A binder for this site has to cover a largely helical surface where aromatic and aliphatic side chains lie next to glutamates and lysines, burying the greasy parts without stranding the charges. The target is an antitoxin SocA-like Panacea domain-containing protein from Campylobacterales, and the binder is a 119-residue nanobody. Every structure here is computed, and each effect on binding is a model's assessment of the interface rather than a measurement.

Target sequence: MEAMEIAKYFLFLARNREAGNTISNLKIQKMLYYAQGYSLCLFEKPLFSDRIEAWKHGPVVKTIYKQFKKYGLDSISFDELSNFNTDSIANNKEIQELLVFIFNKYGSMSA

Starting nanobody: QVKLQESGGGLVQPGGSLRLSCASSVPLSDLFYTGWYRQAPGKQRELVAGILFGGTTVYADSVKGRFTISRDDAKNTVFLQMNSLTTEDTAVYYCNAMDKDSEPGELYWGQGTQVTVSS

Folding the sequences together gives this model.
């Protein structure tokens, strides 16, 4: 699975909250890091094949940084979801449940 | 601290069945994940089955259709029903769990229970 698909699913979850939560590039990167960690721990396999790099401000998936760096520290626009299809994650219930758990645990925390 | 205790292992003939139990020292509602892993002599430990808090189950391809993971929240116990056993299922079976409040990598493990399938 690609990290961009997972990142957009976190955005999708943020859009669908009743209060309309916002999510930054930094928070997406943090949740991607945890998602990979949980998958390796529980399922003994990576969730996504993209490499996590150690940068000055923490772990970064380069492709995600390149896509969302235009927002700086601000919230990522939900327009990034305009062609996003949730079916691959929705049809994989263990991944979906893991991502919802991570989002609920870390998604409301300050970065 | 989560303590896990497995039971139900033993010797069984090919084609037979066993039911493993894993008793948790905490309510299952405190756990995000409970699962079963196995390790045969000379092999790496492998996932057998897992169940997530929301009820989603996962299975290794080698056990699909033969093994069923379930839980009883009132008894704080997770079960692995193993049917149609073959000699390739011989291994030590370990229960494990992850606390909802733990960080990634904070898994709890039981001591294991031996399952031997032999004619």
């Amino acid at each position: 699975m690609e990290a961009m698909e997972i990142a957009k699913y976190f955005l999708f979850l943020a859009r669908n909250r009743e209060a309309g939560n916002t999510i930054s590039n930094l928070k997406i990167q943090k949740m991607l890091y945890y998602a990979q960690g949980y998958s390796l721990c529980l399922f003994e396999k990576p969730l996504f094949s993209d490499r996590i790099e150690a940068w000055k401000h923490g772990p970064v998936v380069k492709t995600i940084y390149k896509q969302f760096k235009k927002y700086g520290l601000d919230s990522i626009s939900f327009d990034e979801l305009s062609n996003f299809n949730t079916d691959s994650i929705a049809n994989n219930k263990e991944i979906q449940e893991l991502l919802v758990f991570i989002f609920n645990k870390y998604g409301s925390m300050s970065a | 601290q989560v303590k896990l205790q497995e039971s139900g292992g033993g010797l069984v003939q090919p084609g037979g069945s066993l039911r493993l139990s894993c008793a948790s020292s905490v309510p299952l509602s405190d756990l995000f994940y409970t699962g079963w892993y196995r390790q045969a002599p000379g092999k790496q430990r492998e996932l057998v089955a897992g169940i997530l808090f929301g009820g989603t189950t996962v299975y290794a391809d080698s056990v699909k259709g033969r093994f069923t993971i379930s839980r009883d929240d009132a008894k704080n116990t997770v079960f692995l029903q193993m049917n149609s056993l073959t000699t390739e299922d011989t291994a030590v079976y370990y229960c494990n769990a992850m606390d909802k409040d733990s960080e990634p990598g904070e898994l709890y493990w039981g001591q294991g229970t031996q399952v031997t399938v032999s004619s």

Numbering runs sequentially along each chain and follows no antibody scheme. Mutations are always in the nanobody, and each mutant is compared with the parent, the best design up to that point.

At the start, CDR1 rests on a hydrophobic patch formed by the target's Leu42, Leu98 and Phe101. CDR2 lies along target Lys93, Glu94 and Glu97, while CDR3 reaches target Tyr34, Gly37, Tyr38, Cys41 and Lys105. From the framework, the nanobody's Tyr37 hydrogen-bonds to the backbone of target Leu42.

With p.Thr56His and p.Val58Leu together in CDR2, predicted binding is weaker. Thr56 packs against target Lys93 and Glu94 and hydrogen-bonds to Glu97, whereas histidine touches Lys93 and Glu97 without that bond. Leu58 keeps valine's contact with target Phe43 but loses Glu94. Both larger side chains thus give up Glu94, and the cost cannot be assigned to either alone.

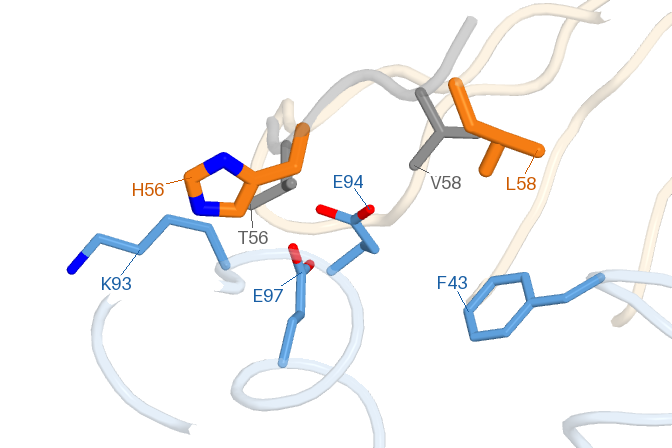
Mutations p.Thr56His and p.Val58Leu near target Phe43, Lys93, Glu94 and Glu97, with old side chains gray, new ones orange and target residues blue. Each close-up shows one of several predicted models, with close polar atoms joined by dashes; the description keeps to bonds found in a majority of the models.

The CDR2 mutation p.Phe53Tyr leaves predicted binding about the same. Either ring only grazes target Glu97, and the added hydroxyl finds no partner on the target. The parent is retained.

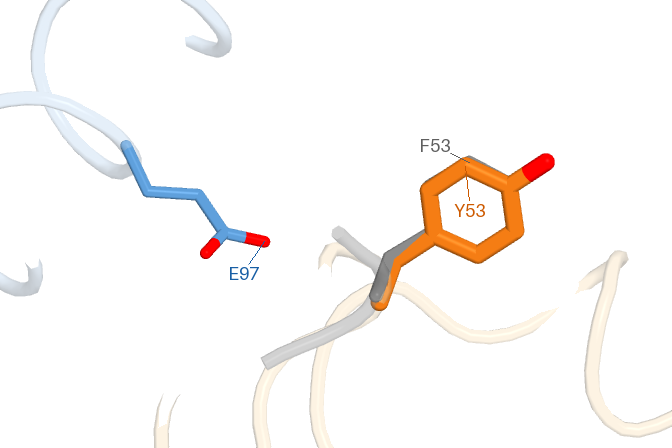
Mutation p.Phe53Tyr beside target Glu97.

Next door, p.Gly54Leu makes no appreciable difference to predicted binding. The backbone hydrogen bond to target Glu97 survives, and leucine adds some packing on the same residue. There appears to be room for a side chain, but little reward for laying hydrocarbon against this glutamate.

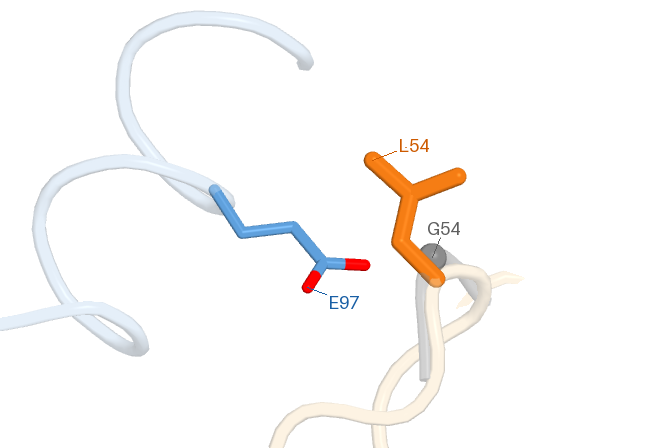
Mutation p.Gly54Leu beside target Glu97.

In CDR3, p.Gly105Tyr is predicted to boost binding, and this mutant becomes the parent. Glycine only brushes target Cys41, while tyrosine packs against target Tyr34, Gly37 and Tyr38. A helical glycine leaves a shallow, open surface, and a flat ring plausibly suits that space between aromatic neighbours. The gain comes despite losses along the loop: Lys100 leaves target Phe101, Ser102 loses its backbone hydrogen bond to target Tyr38, and Pro104 leaves target Gly37.

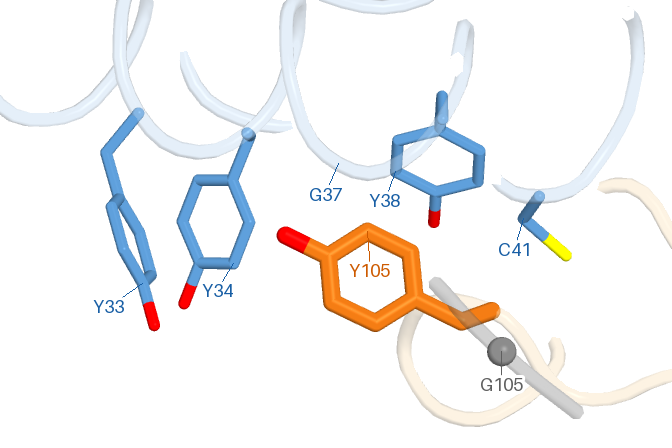
Mutation p.Gly105Tyr with target Tyr33, Tyr34, Gly37, Tyr38 and Cys41.

The mutant carrying p.Pro104Gln is less likely to bind, by the model. Proline and glutamine both pack on target Tyr34, so the contacts do not explain the drop. Proline's restricted backbone may help hold CDR3 in shape.

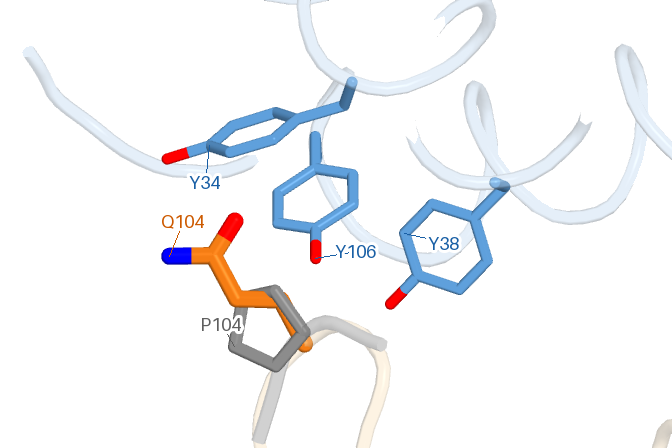
Mutation p.Pro104Gln near target Tyr34, Tyr38 and Tyr106.

With p.Tyr105Val, the nanobody is predicted to bind more weakly. Valine reaches target Tyr38 but neither Tyr34 nor Gly37, suggesting that a short, branched side chain cannot cover what the ring covers. Lys100 regains target Phe101, but the framework loses contacts present in the parent: Tyr37's hydrogen bond to the backbone of target Cys41, and Leu47's packing on target Phe43 and Glu44.

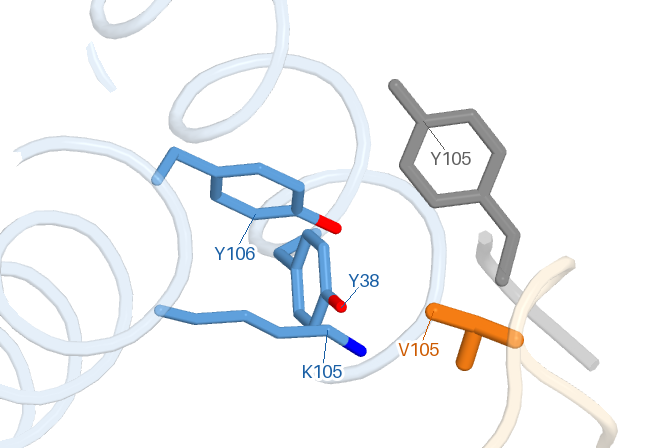
Mutation p.Tyr105Val near target Tyr38, Lys105 and Tyr106, with the old binder laid onto the new pose.

In CDR1, p.Phe32Trp has little effect on predicted binding. Tryptophan still packs on target Leu42, Leu98 and Phe101, though it drops the parent's contact with Glu97. Elsewhere, gains and losses may offset each other: the nanobody's Tyr105 gains a backbone hydrogen bond to target Tyr38 and Leu107 reaches target Leu42, while Tyr37, Leu52 and Met98 each give up a contact. Phe32 stays.

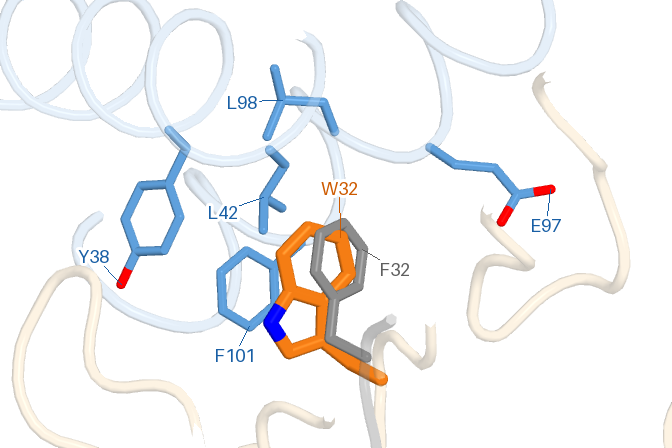
Mutation p.Phe32Trp with target Tyr38, Leu42, Glu97, Leu98 and Phe101.

For p.Leu52Pro in CDR2, predicted binding is far weaker. Leucine packs on target Phe43, Glu94 and Glu97, but the model cannot place the proline mutant on the target with any confidence. Proline shortens the side chain and removes a backbone NH, so it may both lose packing and distort the loop.

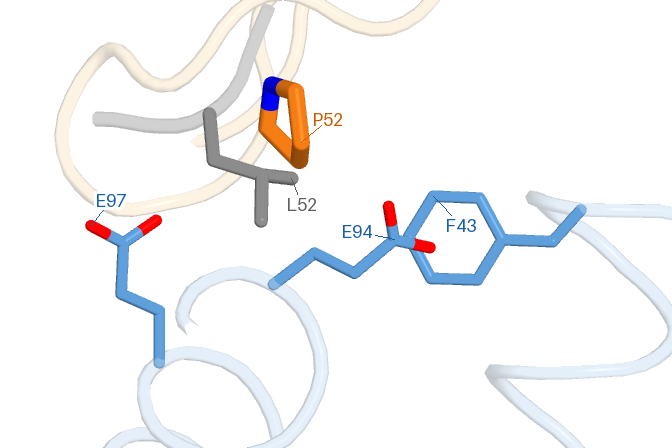
Mutation p.Leu52Pro with target Phe43, Glu94 and Glu97.

Combining p.Tyr33Ala and p.Leu52Phe is predicted to diminish binding. The nanobody's Tyr33 packs on target Leu42, which alanine scarcely reaches, while Phe52 touches the same residues as leucine. Thr56 gains packing on target Glu97, but framework Tyr37 and Leu47 lose the same contacts as in the valine mutant. Uncovering Leu42 is a plausible cause, although neither mutation is tested alone.

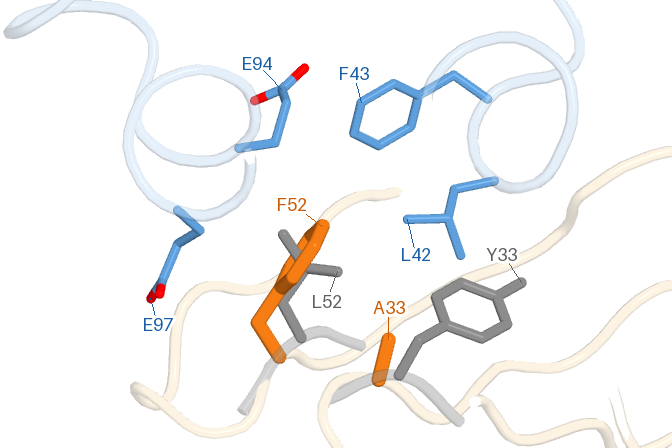
Mutations p.Leu52Phe and p.Tyr33Ala with target Leu42, Phe43, Glu94 and Glu97.

Made on the parent that carries Tyr105, p.Phe53Tyr gives essentially unchanged predicted binding. The ring again only skims target Glu97. Thr56 loses a backbone hydrogen bond to that glutamate at no evident cost.

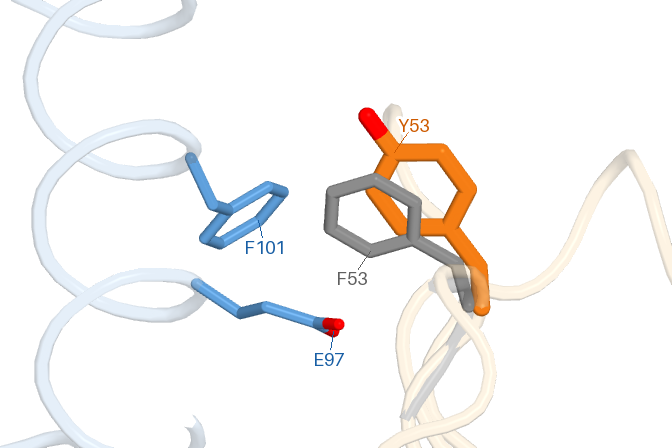
Mutation p.Phe53Tyr near target Glu97 and Phe101.

The pair p.Thr56Phe and p.Tyr105Phe makes the nanobody less likely to bind, by the model. Phe56 packs on target Lys93, Glu94 and Glu97 but forms neither of threonine's hydrogen bonds to Glu97. Phe105 keeps tyrosine's contacts and adds target Tyr33. The nanobody's own Tyr33 also gains a hydrogen bond to the backbone of target Leu42, and Pro104 reaches target Tyr106. A bulky ring among charged residues at position 56 is the likelier liability, though the pair cannot establish that.

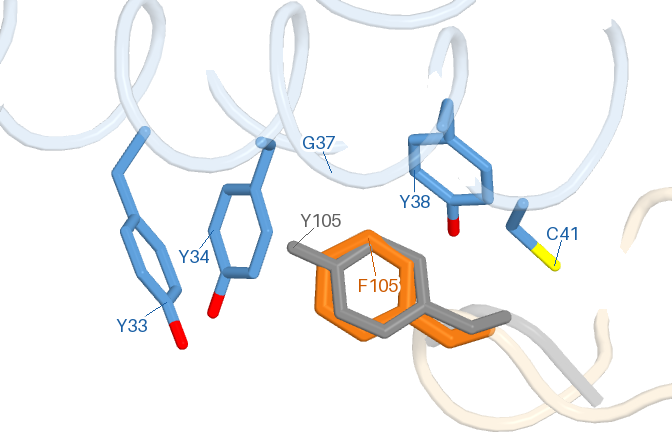
Mutation p.Tyr105Phe with target Tyr33, Tyr34, Gly37, Tyr38 and Cys41.

With p.Gly54His, predicted binding holds roughly level. Like leucine, histidine keeps the backbone hydrogen bond to target Glu97 and adds packing on it. This position seems to work through its main chain, with little regard for the side chain.

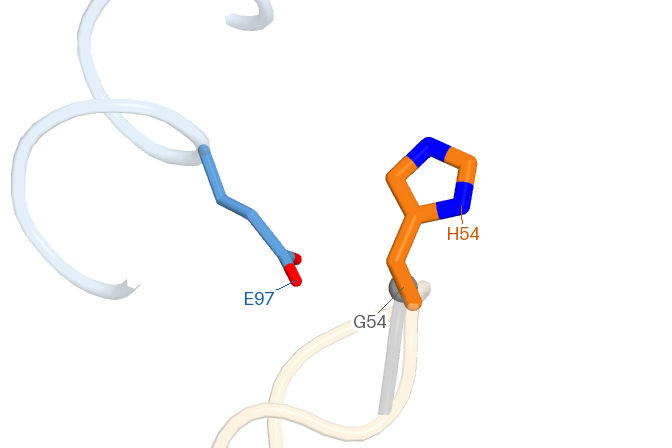
Mutation p.Gly54His beside target Glu97.

The p.Thr56Ala mutant is predicted to bind more tightly and takes over as the parent. Alanine gives up the hydroxyl's hydrogen bond to target Glu97, but keeps the backbone bond and packs on Lys93, Glu94 and Glu97. Neighbouring Gly55 gains a backbone hydrogen bond to Glu97 too. A small side chain may let the loop settle against the helix, which would also fit the weaker predictions for the mutants containing His56 or Phe56.

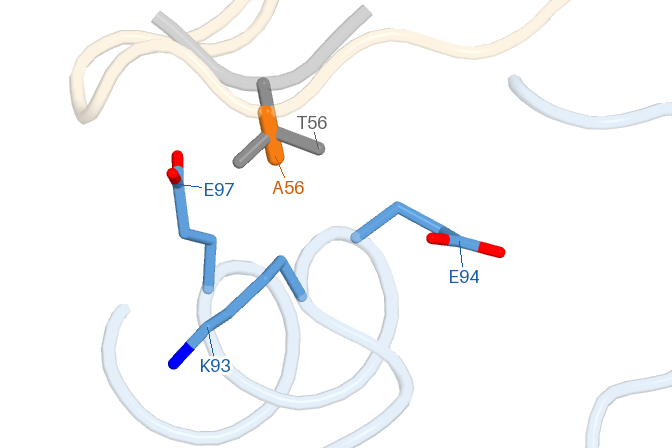
Mutation p.Thr56Ala with target Lys93, Glu94 and Glu97.

When p.Phe32Leu is paired with p.Leu52Trp, predicted binding is weaker. Leu32 retains only target Phe101. Trp52 keeps leucine's contacts, spreads onto target Leu42, Leu98 and Phe101, and hydrogen-bonds to the backbone of Glu94. CDR3 gains contacts as well, but Gly54 loses its bond to target Glu97, and framework Tyr37 and Leu47 lose target Cys41 and Glu44, respectively. Tryptophan may take over the space of Phe32 at the expense of the overall fit, but the two effects cannot be separated.

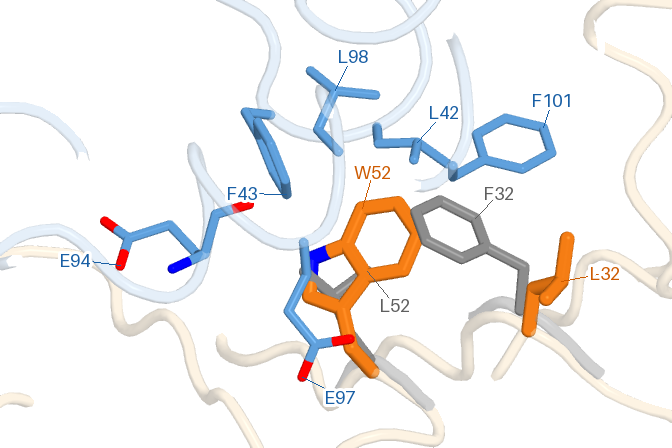
Mutations p.Leu52Trp and p.Phe32Leu with target Leu42, Phe43, Glu94, Glu97, Leu98 and Phe101.

Together, p.Tyr33Trp and p.Phe53Leu give stronger predicted binding, and both pass into the new parent. Tryptophan keeps target Leu42 and extends to Phe43, covering more hydrophobic surface. Leu53 makes a backbone hydrogen bond to target Glu97, which phenylalanine hardly touches. Meanwhile Phe32 and Gly55 lose their contacts with Glu97, and Tyr37 loses its bond to target Cys41. Either mutation, or both, could account for the gain.

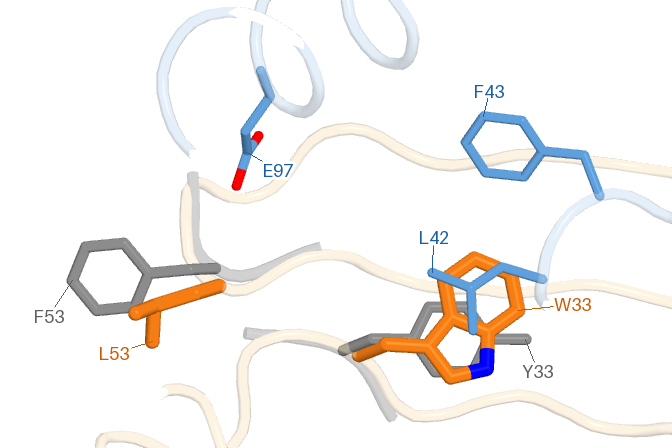
Mutations p.Tyr33Trp and p.Phe53Leu with target Leu42, Phe43 and Glu97.

In CDR3, p.Pro104Arg is predicted to diminish binding sharply. Proline packs on target Tyr34, whereas arginine makes no consistent contact and the nanobody adopts a different pose. Taken with the glutamine mutant, this suggests that a long, flexible, polar side chain is a poor substitute for proline's compact ring.

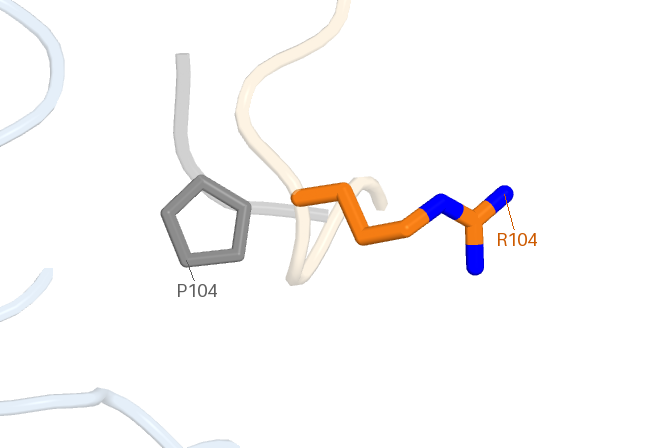
Mutation p.Pro104Arg, with the old binder laid onto the new pose and no target residue close enough to draw.

Predicted binding is much the same after p.Phe32Met. Methionine holds target Leu42 and Phe101 but misses Leu98, and Leu53 loses its backbone bond to target Glu97. This patch apparently accepts a sizeable hydrophobic side chain whether or not it is aromatic. The parent keeps phenylalanine.

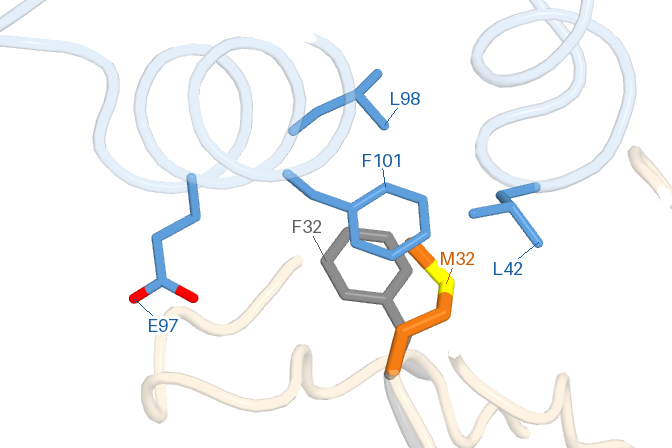
Mutation p.Phe32Met with target Leu42, Glu97, Leu98 and Phe101.

The combination of p.Gly55Gln and p.Tyr105Phe is about as likely to bind as the parent, by the model, and is not carried forward. Glutamine, like glycine, only grazes target Glu97, and Ala56 loses its packing there. In this parent Tyr105 lies on target Gly37, Tyr38 and Cys41; phenylalanine trades Cys41 for target Tyr33 and Tyr34. Unless the mutations cancel, the ring matters more than its hydroxyl.

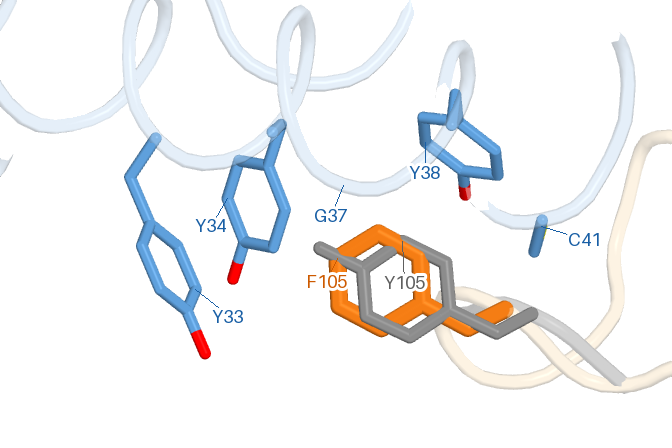
Mutation p.Tyr105Phe with target Tyr33, Tyr34, Gly37, Tyr38 and Cys41.

In CDR3, p.Lys100Pro produces no clear shift in predicted binding. Proline preserves the backbone hydrogen bond to target Lys105 and adds packing on Phe101, so lysine's charge seems dispensable. Gly55 and the nanobody's Tyr105 regain target Glu97 and Tyr34, respectively, while Phe32 loses target Leu42 and Leu53 loses Glu97. The parent stands.

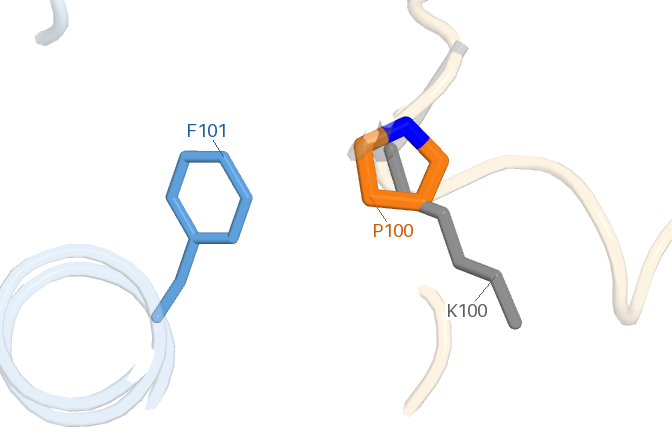
Mutation p.Lys100Pro beside target Phe101.

The best design overall carries p.Tyr33Trp, p.Phe53Leu, p.Thr56Ala and p.Gly105Tyr. It is predicted to bind far more tightly than the starting nanobody, and its interface is modelled with confidence.

Final nanobody: QVKLQESGGGLVQPGGSLRLSCASSVPLSDLFWTGWYRQAPGKQRELVAGILLGGATVYADSVKGRFTISRDDAKNTVFLQMNSLTTEDTAVYYCNAMDKDSEPYELYWGQGTQVTVSS

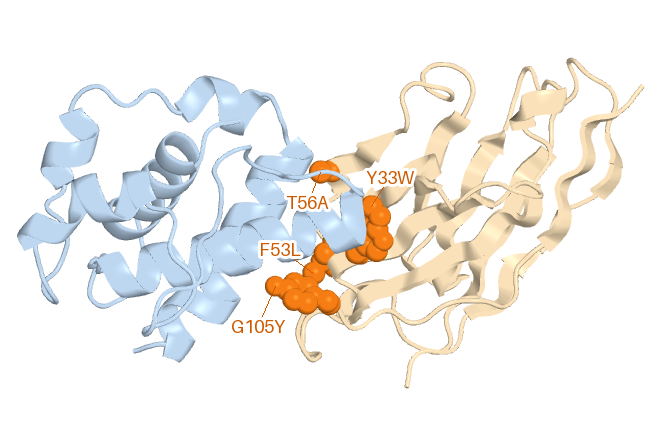
The whole final complex, with the target pale blue, the binder pale orange and side chains that differ from the start shown as orange spheres.

For this target, the predictions favor broad hydrophobic cover around Leu42 and the neighbouring aromatics. On the nanobody, that means an aromatic ring at 105 over target Gly37 and Tyr38, proline at 104 against target Tyr34, and a sizeable hydrophobic residue at 32 facing target Leu42 and Phe101. Tryptophan at 33 reaches target Leu42 and Phe43, though its support comes only in combination with Leu53. Framework Tyr37 and Leu47, with Val58, Met98 and Leu107, complete the interface but are not varied alone.

At the charged residues, the predictions favor backbone hydrogen bonds: from nanobody positions 53, 54 and 56 to target Glu97, and from 100 and 102 to target Lys105. Leucine is the best-supported choice at 52 and alanine at 56, while the side chains tried at 54 and 100 add little. They disfavor proline at 52, glutamine or arginine at 104, and glycine or valine at 105. Aromatic bulk at 52 or 56 and alanine at 33 also look best avoided, although that evidence comes only from double mutants.